Client: The target is a pentatricopeptide repeat-containing protein from Mesangiospermae: MHIKDEVSWTALVSGYAQFGKANQTIDLFERMLDNDLKPDGVTFIGVLSAYSRAGLVEKGLKYFQSMIKEHVIVLIHDHFTCMIDLLSCAGRLQEAKEFIGRMPFST

The starting nanobody, numbered sequentially like the target, is: DVQLVESGGGVVQPGGSLRLSCVASGYTSGILLMGWYRQAPGKEREKVAHILLGGTIRYADSAKGRFTISRDESKNTVYLQMNSLRPEDTAAYYCRARTSSSPGSYWGQGTLVTVSS

The two are predicted to dock like this:
């Protein structure tokens, strides 16, 4: 399948992430970047979810930190929820508590 | 904006080795992918290797087993170690970066690798 636009790629990344296909989610993200397509906030929810389900805390943190530093992608409730889940499952509760304090209250 | 500067190219004999470096500067915190491409005279630019922010590495078939991509995040630098070089590896080698803030790629100026006896 040759998918050429950002909407279709985002839908696939989100779909694979929702069904727990972590490796396939990251592979699609890689292919999206390789094809000069711009990931958006929804794409990153998928990527963060994939790292969370795989237990890859440091990799997930790298992507979250990159999103914060870029200031281009608006962080919403779901991005924080993914990171809080990742940190909590890894036993990093103090960091998870700090993320809860930074969560936006509106959608 | 991201600026990329390659170095390390040169002339080597067949079987030799070179290590290319690409230093990123500017707004480097958003870099999601860095990689190496090459373009031989009269040919299209082709991928050699890339590395994602999360560490996933991909090689072109022509590079597998001979070339190694690596990254020093503290220096915003990506390397390409090229071993067992062949005359067909002669090309201009370009560094590529992808960011979350732009739909396109950033490219360096290129560094020339010549493999000849």
């Amino acid at each position: 399948m040759h998918i050429k636009d950002e909407v279709s790629w985002t839908a696939l990344v989100s779909g694979y992430a929702q069904f727990g296909k972590a490796n396939q989610t990251i592979d699609l993200f890689e292919r999206m970047l390789d094809n000069d397509l711009k990931p958006d906030g929804v794409t990153f929810i998928g990527v963060l979810s994939a790292y969370s389900r795989a237990g890859l805390v440091e990799k997930g943190l790298k992507y979250f930190q990159s999103m914060i530093k870029e200031h281009v992608i608006v962080l919403i409730h779901d991005h924080f929820t993914c990171m809080i889940d990742l940190l909590s499952c890894a036993g990093r509760l103090q960091e998870a508590k700090e993320f809860i304090g930074r969560m936006p209250f509106s959608t | 904006d991201v600026q990329l500067v390659e170095s390390g190219g040169g002339v080597v004999q067949p079987g030799g080795s070179l290590r290319l470096s690409c230093v990123a500067s500017g707004y480097t915190s958003g870099i999601l992918l860095m990689g190496w491409y090459r373009q031989a005279p009269g040919k299209e630019r082709e991928k050699v290797a890339h590395i994602l922010l999360g560490g996933t590495i991909r090689y072109a078939d022509s590079a597998k087993g001979r070339f190694t991509i690596s990254r020093d995040e503290s220096k915003n630098t990506v390397y390409l170690q090229m071993n067992s070089l062949r005359p067909e590896d002669t090309a201009a080698y370009y560094c590529r970066a992808r960011t979350s803030s732009s739909p396109g790629s950033y490219w360096g100026q290129g560094t020339l690798v010549t493999v000849s006896s």

Consultant: All structures and binding outcomes here are computed predictions, not measurements.

Client: What happens with L33M in the binder's CDR1 and G54D in its CDR2?

Consultant: The pair is predicted to be very harmful. Originally, binder L33 rests against the target's own L33, and the G54 backbone hydrogen-bonds to target K59 and Y63. The new design cannot be placed reliably on the target. Aspartate may crowd a spot suited to glycine, but the more flexible methionine could also be responsible.

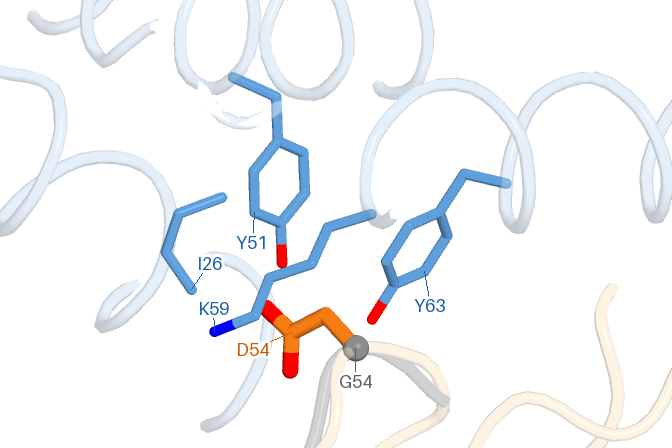
G54D laid onto the earlier pose near target I26, Y51, K59 and Y63, with the old side chain gray, the new one orange and target residues blue. Throughout, dashed lines are the polar contacts of just the one model drawn; a bond that most other predictions lack is treated as absent in the text.

Client: And G54F with T56Q, both in CDR2?

Consultant: This design also comes out far behind in the prediction, with no dependable binding arrangement. Binder T56 only grazes target I26 and E30 in the incumbent, whereas G54 holds its backbone close to the target. A bulky ring might disrupt that approach, though the two replacements cannot be separated.

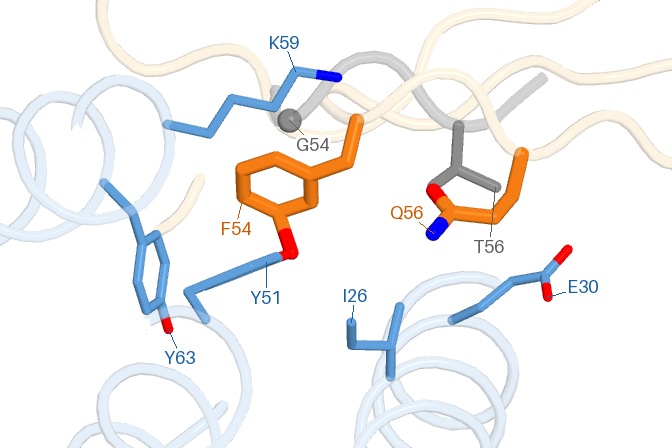
G54F and T56Q with target I26, E30, Y51, K59 and Y63.

Client: What about L53S alone, in the same loop?

Consultant: It is expected to hurt badly. Binder L53 lies against target K62 and Y63, where a leucine can cover the lysine's hydrocarbon stem and the tyrosine's ring. With serine, the complex becomes uncertain. A small polar side chain probably cannot supply that nonpolar cover.

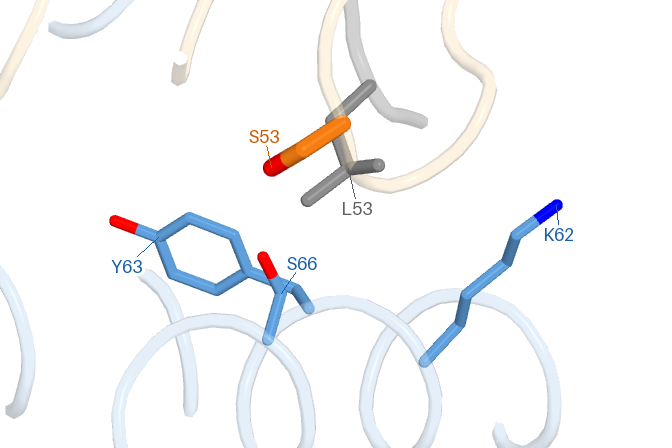
L53S with target K62, Y63 and S66.

Client: How does S100K in CDR3 fare?

Consultant: The prediction puts it far behind. Binder S100 touches target F44, and the lysine design has no trustworthy placement. Burying a charge beside an aromatic, water-avoiding surface is a plausible cost.

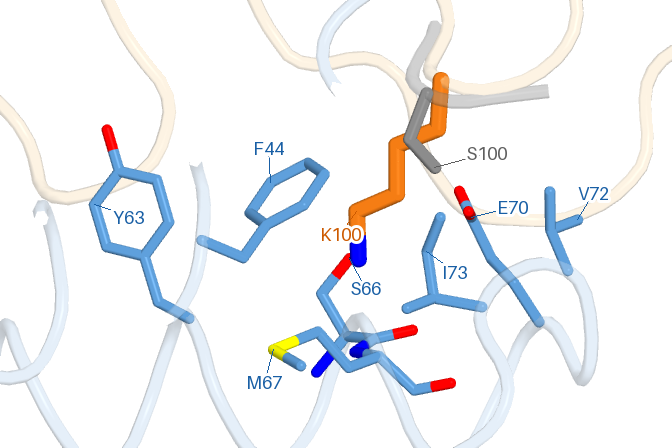
S100K with target F44, M67, E70 and I73.

Client: Suppose I31K in CDR1 is combined with L52R in CDR2.

Consultant: Together they are predicted to be strongly deleterious. Binder I31 just brushes target E70, and binder L52 leans on target E30. Positive charges near glutamates sound attractive, yet no convincing complex emerges. Lost nonpolar packing could outweigh any attraction, but either replacement might be the cause.

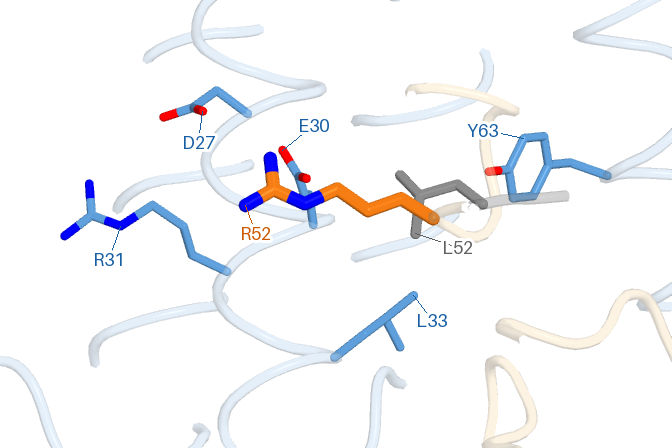
L52R laid onto the earlier pose near target D27, E30, R31 and L33.

Client: What does S101D do in CDR3?

Consultant: It is predicted to be neutral, so the incumbent stays. Binder S101 hydrogen-bonds to target E70 and touches V72, and aspartate keeps only the V72 contact. Binder S29 and G30 also lose their hold on target S66, K69 and E70, while the binder's L53 backbone gains a hydrogen bond to target Y63. The serine's bond appears dispensable.

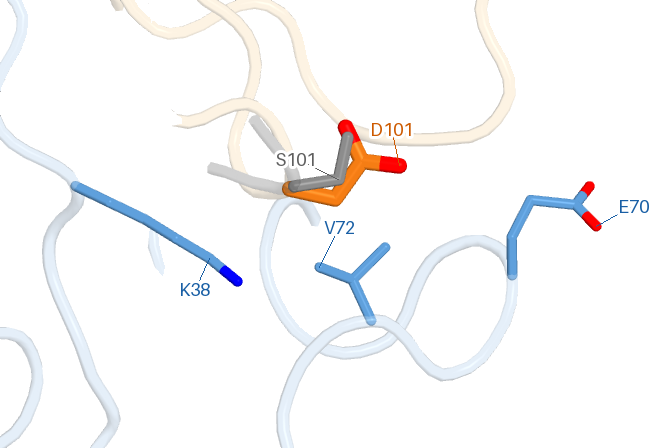
S101D with target K38, E70 and V72.

Client: And L32M in CDR1 together with L52E in CDR2?

Consultant: That combination is expected to hurt severely, and its position on the target is unresolved. In the incumbent, binder L32 nestles among target L33, F44 and Y63. Methionine may fit that hydrophobic patch less well, and glutamate at binder position 52 could repel target E30. Neither effect is isolated.

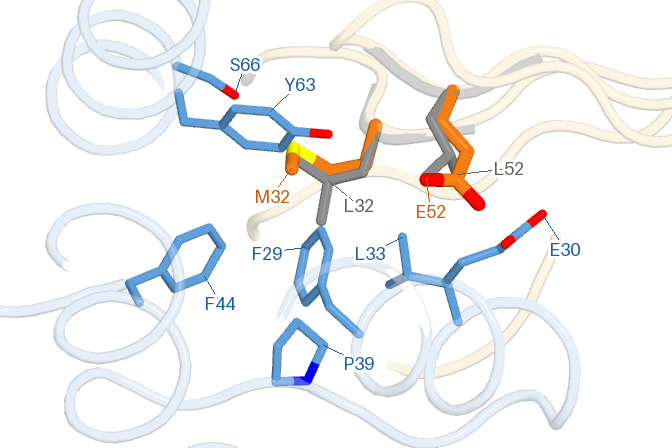
L32M and L52E laid onto the earlier pose near target E30, L33, F44 and Y63.

Client: How about L53R in CDR2?

Consultant: Arginine here is predicted to be very harmful, leaving no credible model of the complex. It would put a positive charge beside target K62, where leucine offers a nonpolar surface. Taken with the serine result, this suggests the position needs hydrophobic character as well as size.

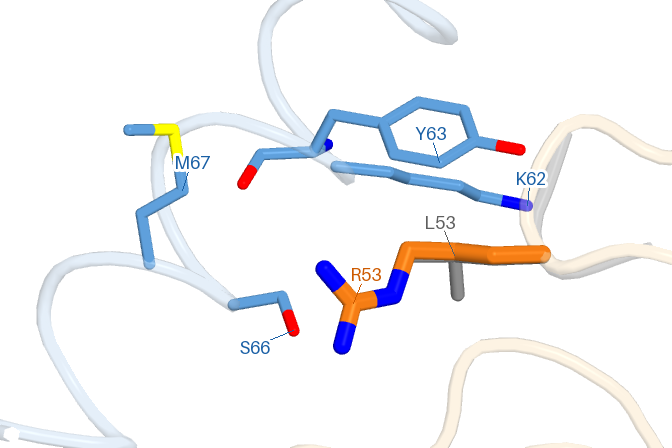
L53R laid onto the earlier pose near target K62, Y63, S66 and M67.

Client: What comes of S102R in CDR3?

Consultant: It is predicted to be helpful, and this design becomes the incumbent. Both serine and arginine merely skim target K38, so direct contact does not explain the gain. Nearby, binder G104 forms a backbone-to-backbone hydrogen bond with target D36, while binder G54 loses its bond to target K59 and binder S101 leaves target V72. The loop may be settling differently.

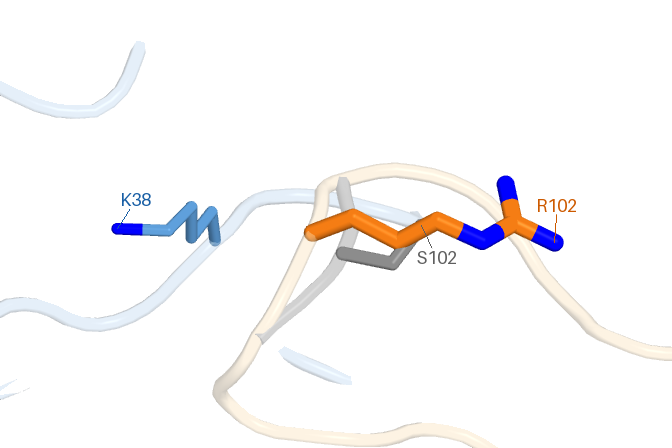
S102R with target K38.

Client: With R102 in place, what about P103E next door?

Consultant: It is predicted to be harmless but no improvement, and is not carried forward. Binder P103 rests on target K38, whereas glutamate only grazes K38 and D36, forming no salt bridge. The proline's contact seems to matter little.

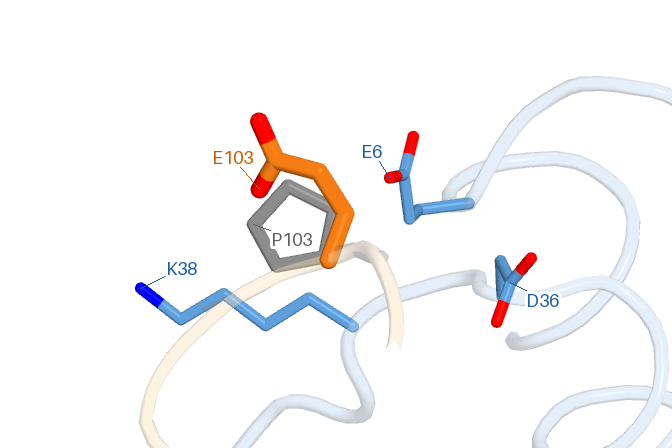
P103E with target E6, D36 and K38.

Client: And R102W?

Consultant: Tryptophan comes out behind in the prediction, so R102 stays. The ring settles against target D36, a closer contact than arginine makes with K38, and the binder gains contacts with target D34 and K59. However, binder L32 loses target F44, binder L33 loses target L33, and binder S29 loses its bond to target S66. The new contacts may come at the expense of CDR1's fit.

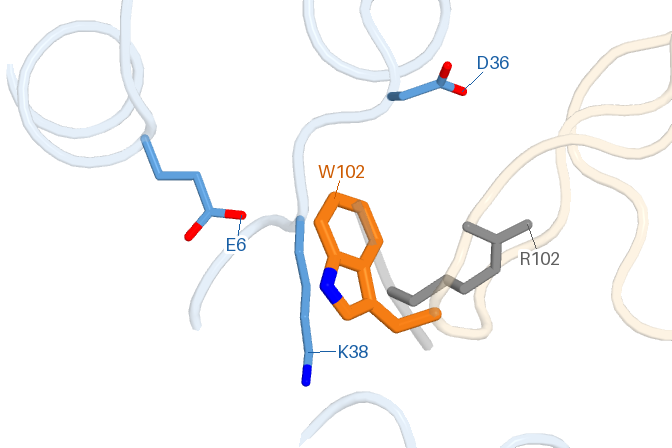
R102W with target E6, D36 and K38.

Client: What is the outcome of S100I in CDR3?

Consultant: Isoleucine is predicted to be beneficial, and joins R102 in the new incumbent. Where serine touches only target F44, isoleucine also reaches M67, E70 and I73. Its branched, nonpolar side chain probably fills a largely hydrophobic pocket, which fits lysine's poor showing. Binder S29 also gains a hydrogen bond to target E70, and the backbone bonds of binder L53 and G54 rearrange around target K59 and Y63.

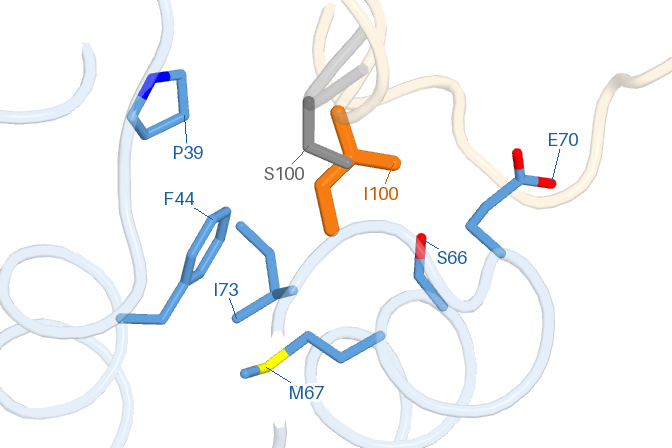
S100I with target F44, M67, E70 and I73.

Client: How does R98M, also in CDR3, compare?

Consultant: It is expected to hurt greatly. Binder R98 forms a salt bridge with target D36 and hydrogen-bonds to the backbone of target L33 and L37. Methionine still lies against L33 and D36 but can make none of those polar links. The salt bridge from binder K47 to target D34 also disappears, and new hydrogen bonds elsewhere do not compensate. Arginine's charged tip appears to be what counts.

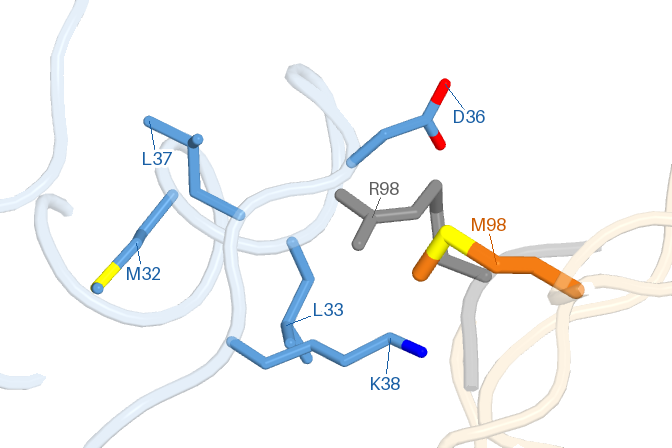
R98M with target M32, L33, D36 and L37.

Client: What if L53R is paired with R58K in CDR2?

Consultant: The design falls far behind the incumbent in the prediction, with no reliable docking. Binder L53 normally covers target K62 and Y63, and binder R58 forms salt bridges with target D27 and E30. Lysine keeps the charge but has less reach. Since L53R alone is already very damaging in the earlier prediction, this says little about R58K.

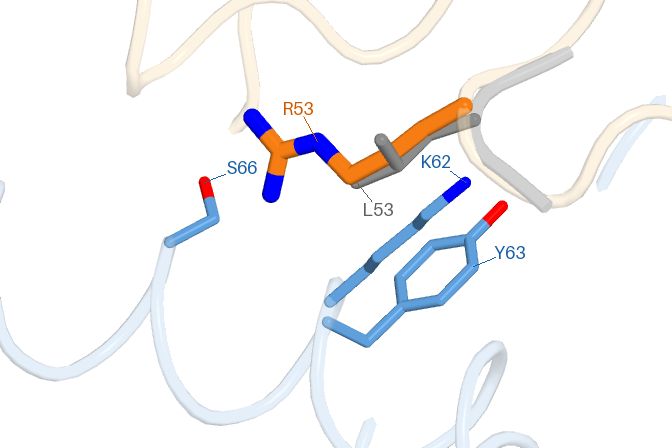
L53R laid onto the earlier pose near target K62, Y63 and S66.

Client: And I100Y in CDR3?

Consultant: Relative to isoleucine it is predicted to be deleterious, so I100 remains. Tyrosine keeps the contacts with target F44, M67, E70 and I73, adds S66 and V72, and hydrogen-bonds to S66 and the Y63 backbone. Those additions do not explain a decline. The larger ring may strain the pocket, so more contacts need not mean a better fit.

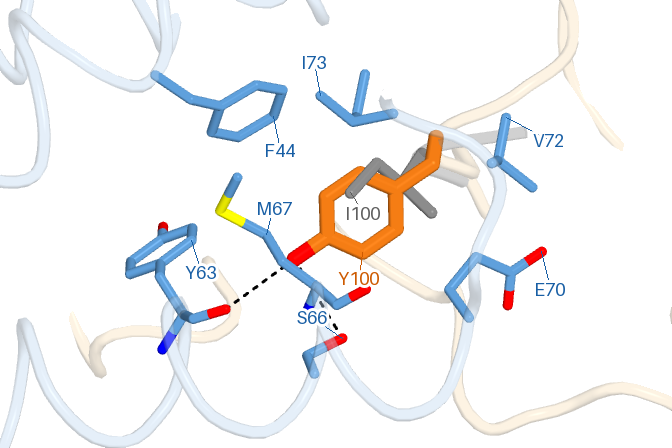
I100Y with target F44, Y63, S66, M67, V72 and I73.

Client: What about L52F in CDR2 with P103A in CDR3?

Consultant: The pair comes out ahead in the prediction, and both enter the incumbent. Binder F52 keeps leucine's contact with target E30 and extends to target L33. Binder A103 only skims target E6, D36 and K38, giving up proline's closer contact with K38. Binder T56 takes over from H50 in bonding to target E30, and binder L32 loses target F44. Broader nonpolar cover from the ring is a plausible benefit, but neither replacement can be credited alone.

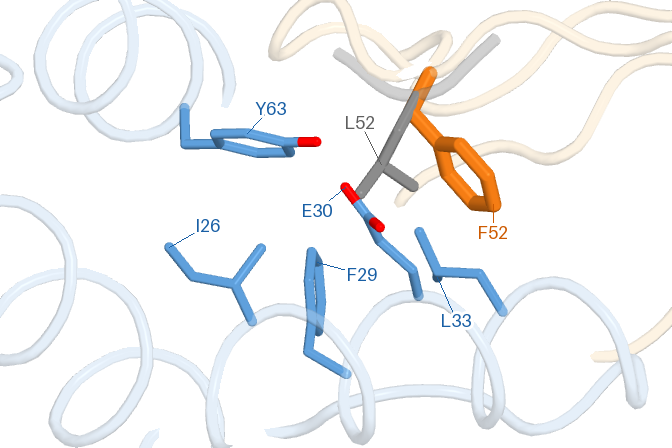
L52F with target I26, F29, E30, L33 and Y63.

Client: How do G54Y in CDR2 and A103I in CDR3 fare?

Consultant: They are predicted to be very harmful together and are not kept. Binder Y54 lies against target K59 and K62 but lacks glycine's backbone bond to Y63, while binder I103 rests on target K38. Binder S101 gains a bond to target E70, but binder S29 loses target S66, K69 and E70. Bulk at position 54 may displace the neighboring loops, although isoleucine could contribute.

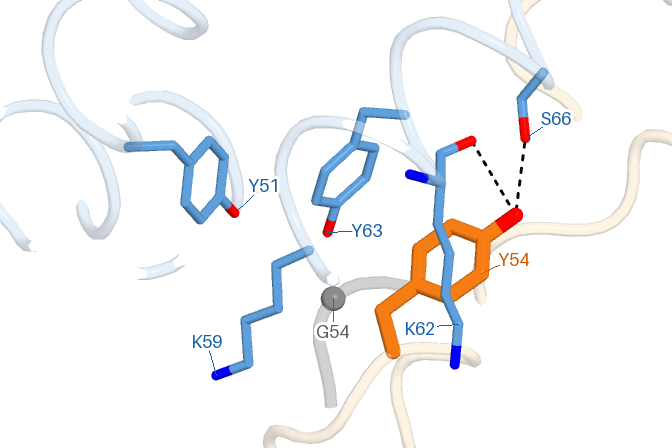
G54Y with target Y51, K59, K62, Y63 and S66.

Client: Which design is best overall?

Consultant: The one carrying L52F, S100I, S102R and P103A, which comes out far ahead of the start in the prediction and has a confidently modelled interface. Its sequence is: DVQLVESGGGVVQPGGSLRLSCVASGYTSGILLMGWYRQAPGKEREKVAHIFLGGTIRYADSAKGRFTISRDESKNTVYLQMNSLRPEDTAAYYCRARTISRAGSYWGQGTLVTVSS

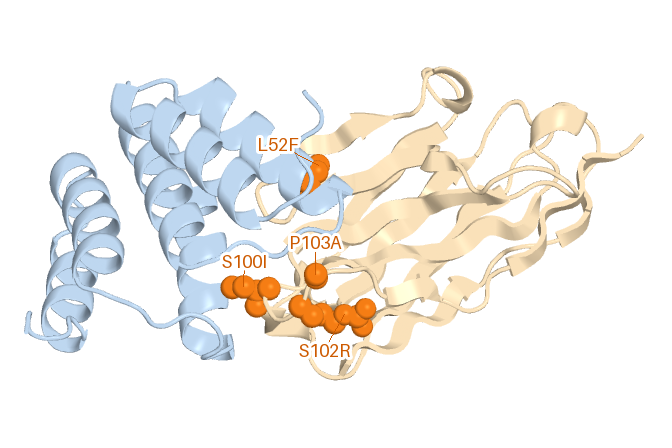
The whole final complex, with the target pale blue, the binder pale orange and the side chains that differ from the start as orange spheres.

Client: What does this target want from a binder?

Consultant: The predictions favor nonpolar packing on its helices, flanked by positive charges facing its acidic residues. Binder position 100 prefers a medium-sized hydrophobic side chain such as isoleucine against target F44, M67 and I73. Position 53 favors leucine against target K62 and Y63. Binder L32 and F52 cover target L33, though their individual contributions are unresolved.

Among the charges, binder R98 has the clearest support, gripping target D36 and the nearby backbone. In the model, binder R96 and K47 engage target D34, and binder R58 engages target D27 and E30. Arginine is also favored at binder position 102, for unclear reasons, while positions 101 and 103 tolerate some change.

The predictions argue against serine or arginine at binder position 53, lysine or tyrosine in place of I100, tryptophan at 102 and removing the charge at 98. Designs with a charge at 52, or anything replacing G54, also fare badly, though always alongside another replacement. The safer choices there are a nonpolar side chain at 52 and glycine at 54.